# A nanobody against the molybdopterin synthase sulfur carrier subunit

The chemical problem at this site is that exposed nonpolar side chains lie right beside positively charged arginines, so a binder has to cover greasy surface while accommodating charge. The target is the molybdopterin synthase sulfur carrier subunit from Alphaproteobacteria, and the binder is a nanobody. All structures here are computed, and every effect on binding is a prediction drawn from them, not a measurement.

Target sequence: MTNVGHNSGDAAASQRHVVTVSLPTALVRLFPGSPNQVQIEARDVAEVVDGLEERWPGMRDRLTDSRPSIRKHLNIFVGADKAQLDTPVSAGTKVTILTAMSGG

Starting nanobody: QVQLVESGGGLVQPGGSLRLSCAASGSISSLDAMGWYRQAPGEQRESVASMTIGGLIDYADSVKGRFTISRDNAKNTVALQMNSLKPEDTAVYYCHALYWTPERLGEYWGQGTQVTVSS

Here is the predicted structure of the unmutated complex.
């Protein structure tokens, strides 16, 4: 009567999902050929950034710093919630990257 | 602060040509992209042509083959040669510049220059 159960919660949290990523116009201008929306398979925001970098080399450097963290002049949202790089993503959720710029 | 100054707009007949120029001045570091947008009355502003500091160029489909963008990165100037102009090219044309540094994002617009293509 030996209990050999293992906690698999981390395995479930590691599943990738296809999410729609909305890119700010300024980022699209720096990477000709990139669209305003793109689908990326990812577990979390960090993997969203990885997927963007694979398609458009140089995007990671514009979005994150070396700590790593999301750059201060940007916000990334998962659905309605402001996110960090380790924020998980769910199927059908929109990931929105916004610049902190207002006019001028 | 960066200021963008456009020149070269005007009235031209269909089939004619114009050359727009834009110079950036002020407290300038590198500009990662410069380009041109246009806005016709009652419409949204749309990208016409842009060039990154690395030389990558993008054109709107409606202007490919007719418009040519060029840039002098050392002088932070951009030009748009517009050939074979059509009435649908009528709009205010805005110079646009962008920098995206590790610390900040700057986006700058000129005051606009009117281009009118009419017989």
């Amino acid at each position: 009567m030996t209990n050999v159960g293992h906690n698999s919660g981390d395995a479930a949290a590691s599943q990738r999902h296809v999410v729609t990523v909305s890119l700010p116009t300024a980022l699209v201008r720096l990477f000709p050929g990139s669209p305003n929306q793109v689908q990326i398979e990812a577990r979390d925001v960090a993997e969203v950034v990885d997927g963007l970098e694979e398609r458009w080399p140089g995007m990671r450097d514009r979005l994150t710093d070396s700590r790593p963290s999301i750059r201060k002049h940007l916000n990334i949202f998962v659905g309605a919630d402001k996110a960090q790089l380790d924020t998980p993503v769910s199927a059908g959720t929109k990931v929105t990257i916004l610049t902190a710029m207002s006019g001028g | 602060q960066v200021q963008l100054v456009e020149s070269g707009g005007g009235l031209v007949q269909p089939g004619g040509s114009l050359r727009l120029s834009c110079a950036a001045s002020g407290s300038i570091s590198s500009l990662d992209a410069m380009g041109w947008y246009r806005q016709a009355p009652g419409e949204q502003r749309e990208s016409v042509a842009s060039m990154t500091i690395g030389g990558l160029i993008d054109y709107a489909d409606s202007v490919k083959g007719r418009f040519t963008i060029s840039r002098d990165n050392a002088k932070n100037t951009v030009a748009l040669q517009m050939n074979s102009l059509k009435p649908e090219d009528t709009a205010v044309y805005y110079c646009h510049a962008l920098y995206w540094t590790p610390e900040r994002l700057g986006e700058y617009w000129g005051q606009g220059t009117q281009v009118t293509v009419s017989s």

Numbering runs sequentially along each chain, not by an antibody scheme. Substitutions are always in the binder, and each step starts from the incumbent, the best design so far.

In the starting model, binder W100 in CDR3 lies against target A26, L27, L30, R62, H73, L74 and T99, and forms backbone-mediated hydrogen bonds with R62. Binder D32 in CDR1 makes a salt bridge to that arginine, while binder Y37, H96 and E107 engage target R29.

## Step 1: L56M, L98K, P102R, R104E

L56 in CDR2 rests on target P32. In CDR3, L98 touches target A26 and L30, the P102 backbone hydrogen-bonds to target R71, and R104 grazes target H73.

Under these substitutions, predicted affinity moves sharply downward, and the variant cannot be placed reliably. A lysine against nonpolar surface is a plausible culprit, though it is not tested alone.

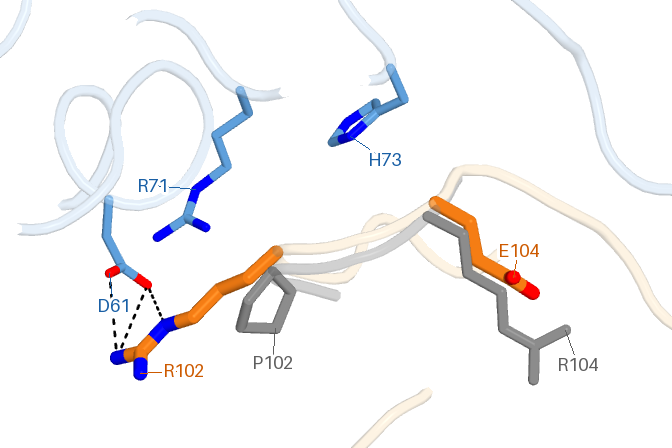
P102R and R104E near target D61, R71 and H73, with old side chains gray, new ones orange and target residues blue. Here and below, any dashes link polar atoms that lie close in one sampled model; some don't hold up in repeat predictions, and the text doesn't count them.

## Step 2: L98I, E103D, G106N, E107N

All of these lie in CDR3. L98 covers target A26 and L30, E103 brushes target H73, and G106 brushes target M101. E107 leans on M101 and pairs with target R29.

The predicted verdict is a loss, with no dependable binding geometry. Asparagine cannot supply the charge for the R29 salt bridge, but any of the substitutions could be responsible.

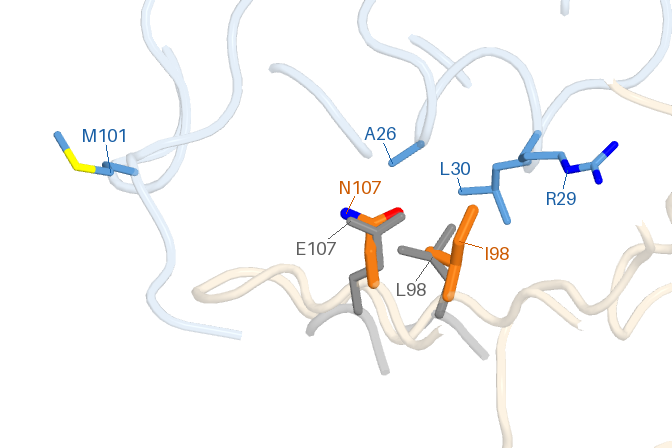
L98I and E107N with target A26, R29, L30 and M101.

## Step 3: D32I, H96D, W100V, P102Q

D32 pairs with target R62, H96 hydrogen-bonds to target R29, and the P102 backbone bonds to target R71. W100 spans the patch from target A26 to T99.

After these changes, computed affinity is much lower and the placement is uncertain. Valine is far too small to cover what the indole covers, and isoleucine forfeits a salt bridge, so either could plausibly undo the interface.

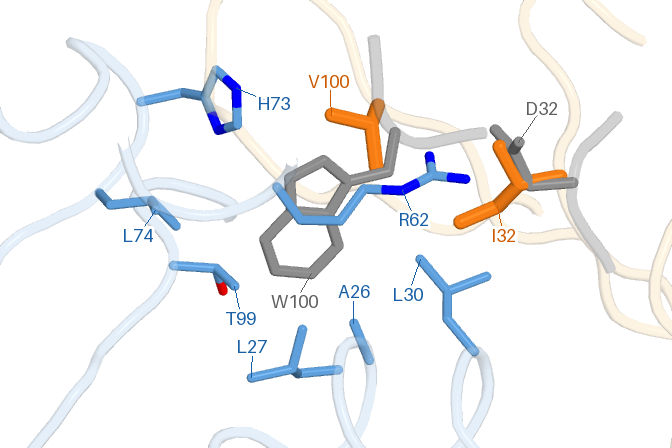
W100V and D32I, laid onto the earlier design's pose, with target A26, L27, L30, R62, H73, L74 and T99.

## Step 4: A33V

A33 in CDR1 only just reaches target L30.

This variant is predicted to bind better, and it becomes the incumbent. V33 sits against both R29 and L30, and neighboring binder D32 now touches L30 too. The extra methyl groups probably fill slack over the target helix.

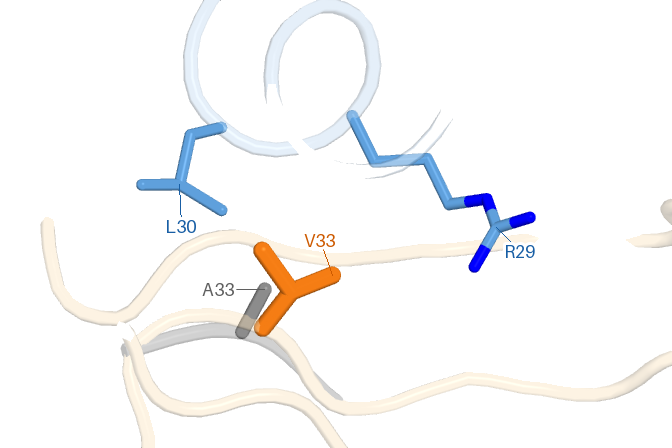
A33V beside target R29 and L30.

## Step 5: T101I

T101, in CDR3, hydrogen-bonds through its backbone to target H73.

Under T101I, modelled affinity drops steeply and no trustworthy complex emerges. The contacts do not explain this, since isoleucine has the same backbone groups. Perhaps the threonine hydroxyl helps hold the loop in shape.

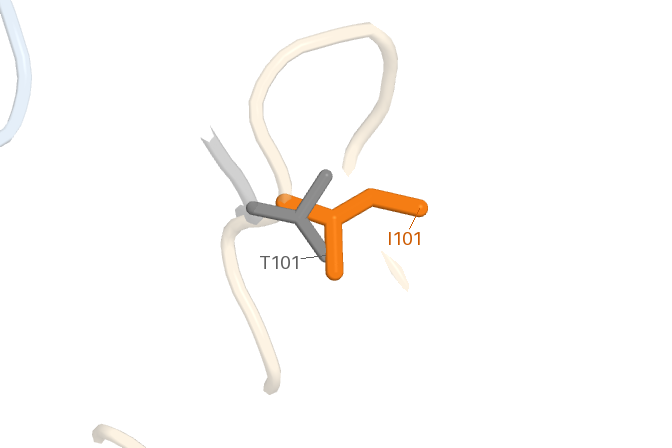
Close-up of T101I, with no target residue near enough to be drawn.

## Step 6: E107P

In the current incumbent, E107 no longer pairs with target R29 and merely skims target M101, S102 and G103.

The computed verdict is a large loss, with the binding mode unresolved. So little contact is at stake that I suspect the backbone: proline removes an amide hydrogen and restricts the conformation of CDR3.

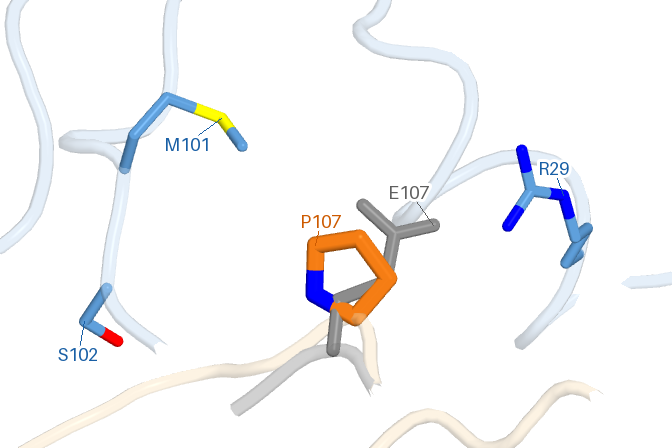
E107P, laid onto the earlier design's pose, near target R29, M101 and S102.

## Step 7: V33P, L105S, E107I, Y108F

V33 covers target R29 and L30. In CDR3, L105 rests on target A26 and T99 and makes a backbone hydrogen bond to target S102. E107 skims the target's tail, and Y108 lies against target G103.

After these substitutions, predicted affinity is far lower, and the nanobody finds no convincing position. Serine gives up nonpolar surface and proline may distort CDR1, but their effects cannot be separated.

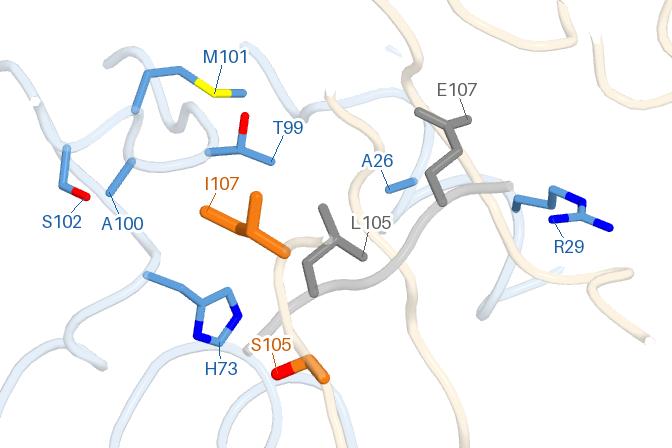
L105S and E107I with target A26, R29, H73, T99, A100, M101 and S102.

## Step 8: V33Y, L56Q, R104T, Y108K

V33 touches target R29 and L30, L56 target P32, and Y108 target G103. R104 only grazes target H73 and S102.

This variant is expected to bind much worse, and its placement is unreliable. One possibility is that tyrosine overfills the space that suits valine.

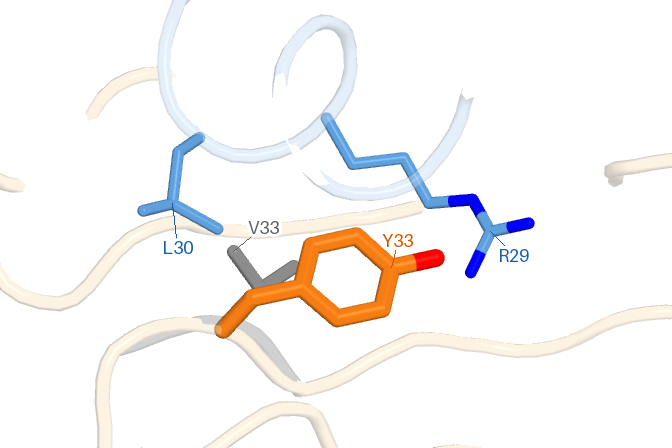
V33Y, laid onto the earlier design's pose, against target R29 and L30.

## Step 9: L56E, L98I, R104Y, G106A

L56 rests on target P32, and L98 on target A26 and L30. R104 brushes target H73 and S102, and G106 brushes S102.

Under this set, predicted affinity moves upward, and all four substitutions pass into the new incumbent. I98 keeps A26 and L30 and adds R29, E56 still lies on P32, and Y104 and A106 remain marginal contacts. Isoleucine's branching may fit the helix better, but no substitution can take sole credit. L98I also appeared in the losing variant of step 2, which shows how little a group's result says about one member.

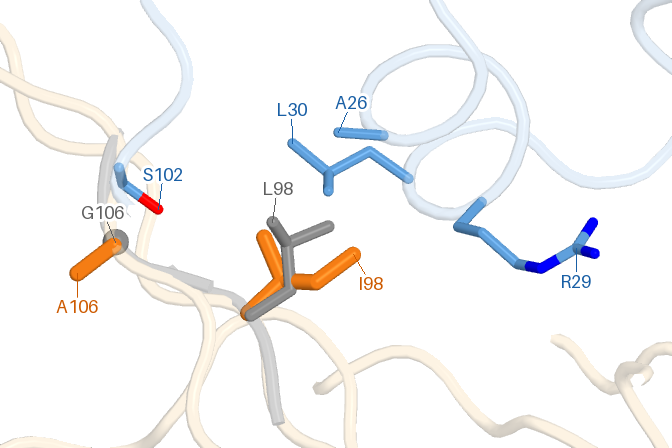
L98I and G106A with target A26, R29, L30 and S102.

## Step 10: D32E

D32 touches target L30 and forms the salt bridge to target R62.

The predicted verdict is a heavy loss. E32 retains both interactions, yet the backbone hydrogen bond from binder T101 to target H73 disappears. The extra methylene may shift how the neighboring CDR3 seats, so matching the charge seems insufficient here.

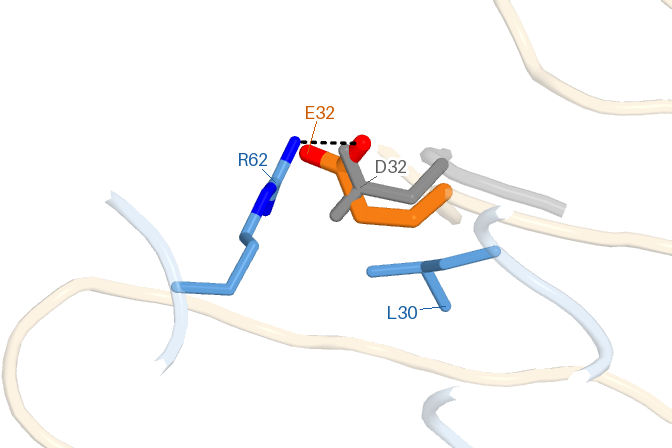
D32E with target L30 and R62.

## Step 11: D32V, T101N, Y104F, E107R

D32 contacts target L30 and R62, and the T101 backbone bonds to target H73. Y104 grazes H73, while E107 skims target A26, M101 and S102.

After these changes, computed affinity is much lower, with no credible arrangement of the chains. Positions 32 and 101 have each proved sensitive alone, making them the likeliest causes.

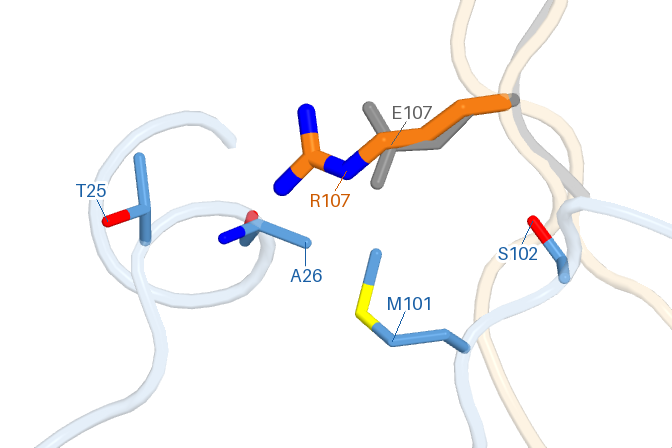
E107R, laid onto the earlier design's pose, near target T25, A26, M101 and S102.

## Step 12: I98E

I98 lies across target A26, R29 and L30.

This variant is predicted to bind far worse, and the model cannot settle on a complex. Nearby R29 might seem to invite an acid, but the cost of stripping water from a carboxylate against alanine and leucine probably outweighs any attraction.

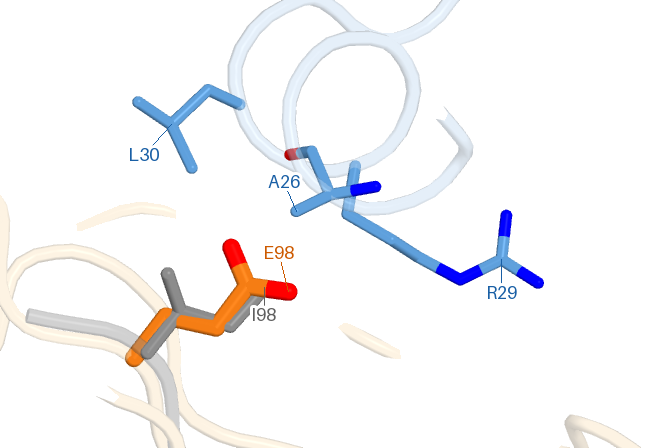
I98E, laid onto the earlier design's pose, with target A26, R29 and L30.

## Step 13: D32G, E56L, I98W, E103R

D32 engages target L30 and R62, E56 rests on target P32, I98 covers target A26, R29 and L30, and E103 brushes target H73.

Under these substitutions, modelled affinity falls a long way and the docking is uncertain. Glycine removes the salt bridge and tryptophan may be too bulky at 98, though neither is isolated.

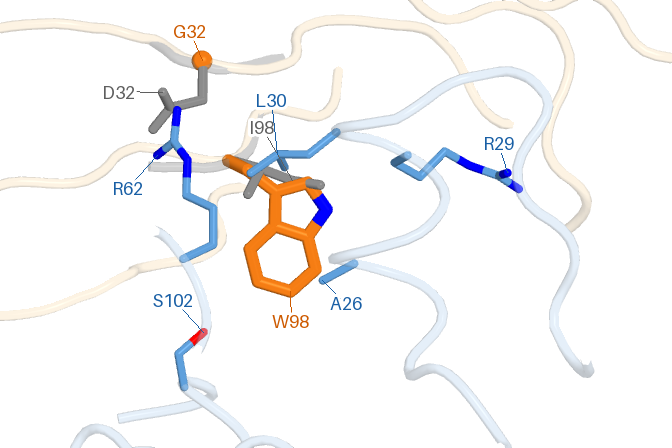
I98W and D32G, laid onto the earlier design's pose, with target A26, R29, L30, R62 and S102.

## Step 14: T52G, E56R, L105F, A106F

In CDR2, T52 touches target L30 and P32, and E56 touches P32. L105 rests on target A26 and T99, and A106 just reaches target S102.

The computed verdict is a large loss, again without a reliable complex. Glycine would leave a gap at 52, and adjacent phenylalanines may crowd CDR3.

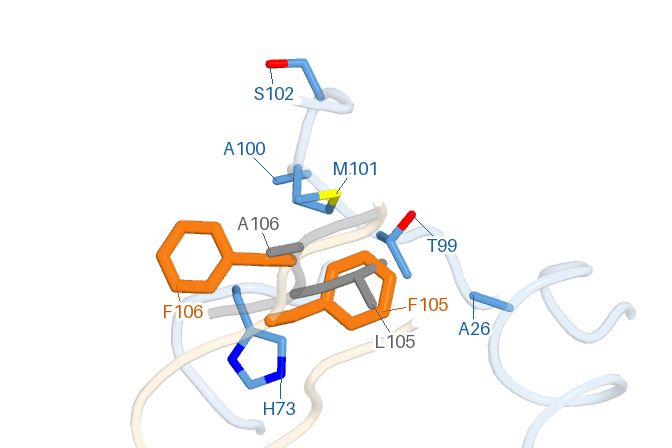
L105F and A106F with target A26, H73, T99, A100, M101 and S102.

## Step 15: E56L, I98L, Y104L, A106G

E56 lies on target P32, and I98 on target A26, R29 and L30. Y104 and A106 graze target H73 and S102, respectively. Three of these substitutions restore starting residues.

After this set, predicted affinity is far lower. L98 does not reach R29, binder V33 loses its contact with that arginine, and binder D58 loses a salt bridge to it. Meanwhile binder L105 gains contacts with target M101 and S102, and binder Y108 with target G103. I infer that holding R29 is worth more than holding the target's probably flexible tail.

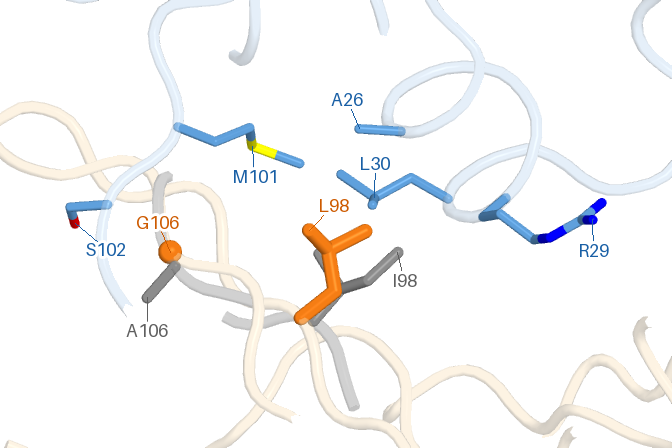
I98L and A106G with target A26, R29, L30, M101 and S102.

## Step 16: S30I

S30 in CDR1 makes no persistent contact with the target.

This variant is expected to bind about as well, and the incumbent stays. I30 makes no lasting contact either, so its added nonpolar surface apparently has nothing to cover.

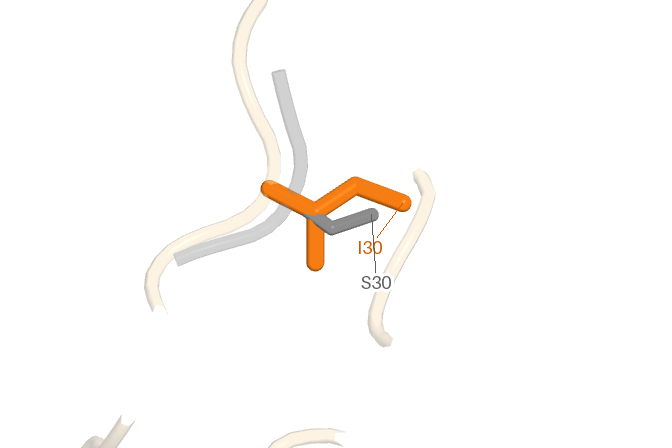
Close-up of S30I, with no target residue near enough to be drawn.

## Step 17: Y104E

Y104 makes only glancing contact with target H73.

Under Y104E, predicted affinity moves downward. E104 still grazes H73, but binder P102 loses its backbone hydrogen bond to that histidine, and binder L105 trades contact with target A26 for H73. Position 104 seems to act indirectly, through the way the loop sits.

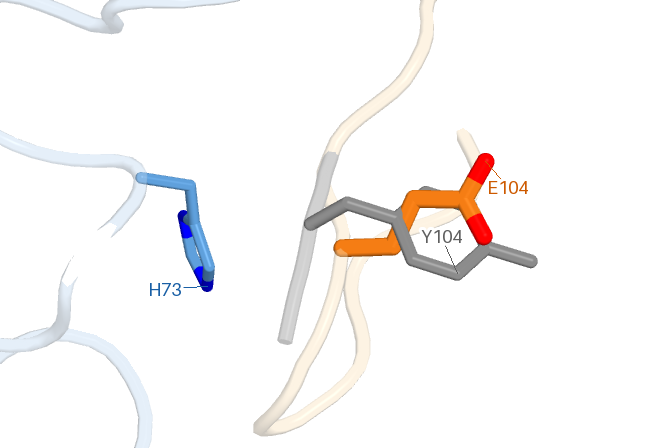
Y104E beside target H73.

## Step 18: P102W

The P102 backbone hydrogen-bonds to target R71 and H73.

The predicted verdict is a loss. W102 keeps the bond to R71 but not the one to H73, and its ring finds nothing new to cover. Proline's rigidity probably helps present the backbone to both residues.

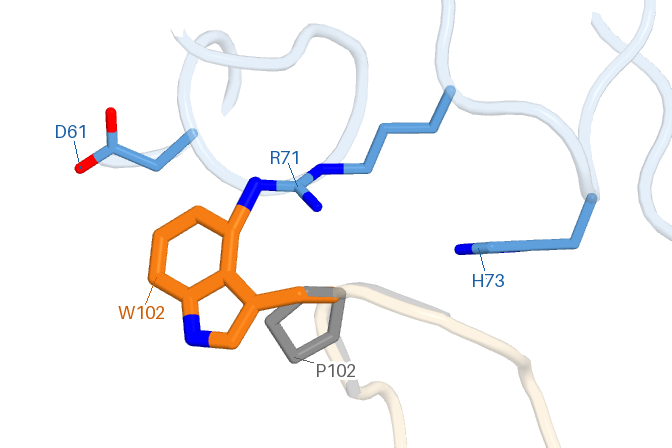
P102W with target D61, R71 and H73.

## The resulting design

The best design overall is that of step 9, carrying A33V, L56E, L98I, R104Y and G106A. It is predicted to bind far better than the starting nanobody, although the modelled interface is only moderately certain.

Final sequence: QVQLVESGGGLVQPGGSLRLSCAASGSISSLDVMGWYRQAPGEQRESVASMTIGGEIDYADSVKGRFTISRDNAKNTVALQMNSLKPEDTAVYYCHAIYWTPEYLAEYWGQGTQVTVSS

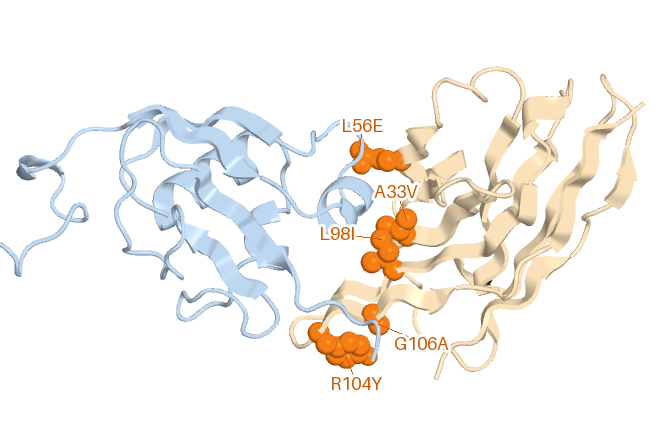
The whole final complex, with the target pale blue, the binder pale orange and side chains that differ from the start as orange spheres.

## What this target wants

The predictions favor close nonpolar coverage of target A26, L30 and the stalk of R29, using valine at binder position 33 and isoleucine at 98. W100 makes the broadest contact and is worth keeping, although it is never replaced alone. Binder L105 extends the coverage to target T99, while T52 and E56 cover target P32.

Around this patch, the models favor a short acid, D32, for target R62, with binder D58 and Y37 meeting target R29. They also favor T101 and P102, whose backbones bond to target H73 and, for P102, R71. At 104, tyrosine does better than glutamate despite scant direct contact.

The predictions argue against charge at 98, a longer acid at 32, isoleucine at 101, tryptophan at 102 and proline at 107. Bulk at 33 or 98 is suspect too, though only from combined substitutions. Extra contact with the target's tail does not appear to repay a weakened hold on R29.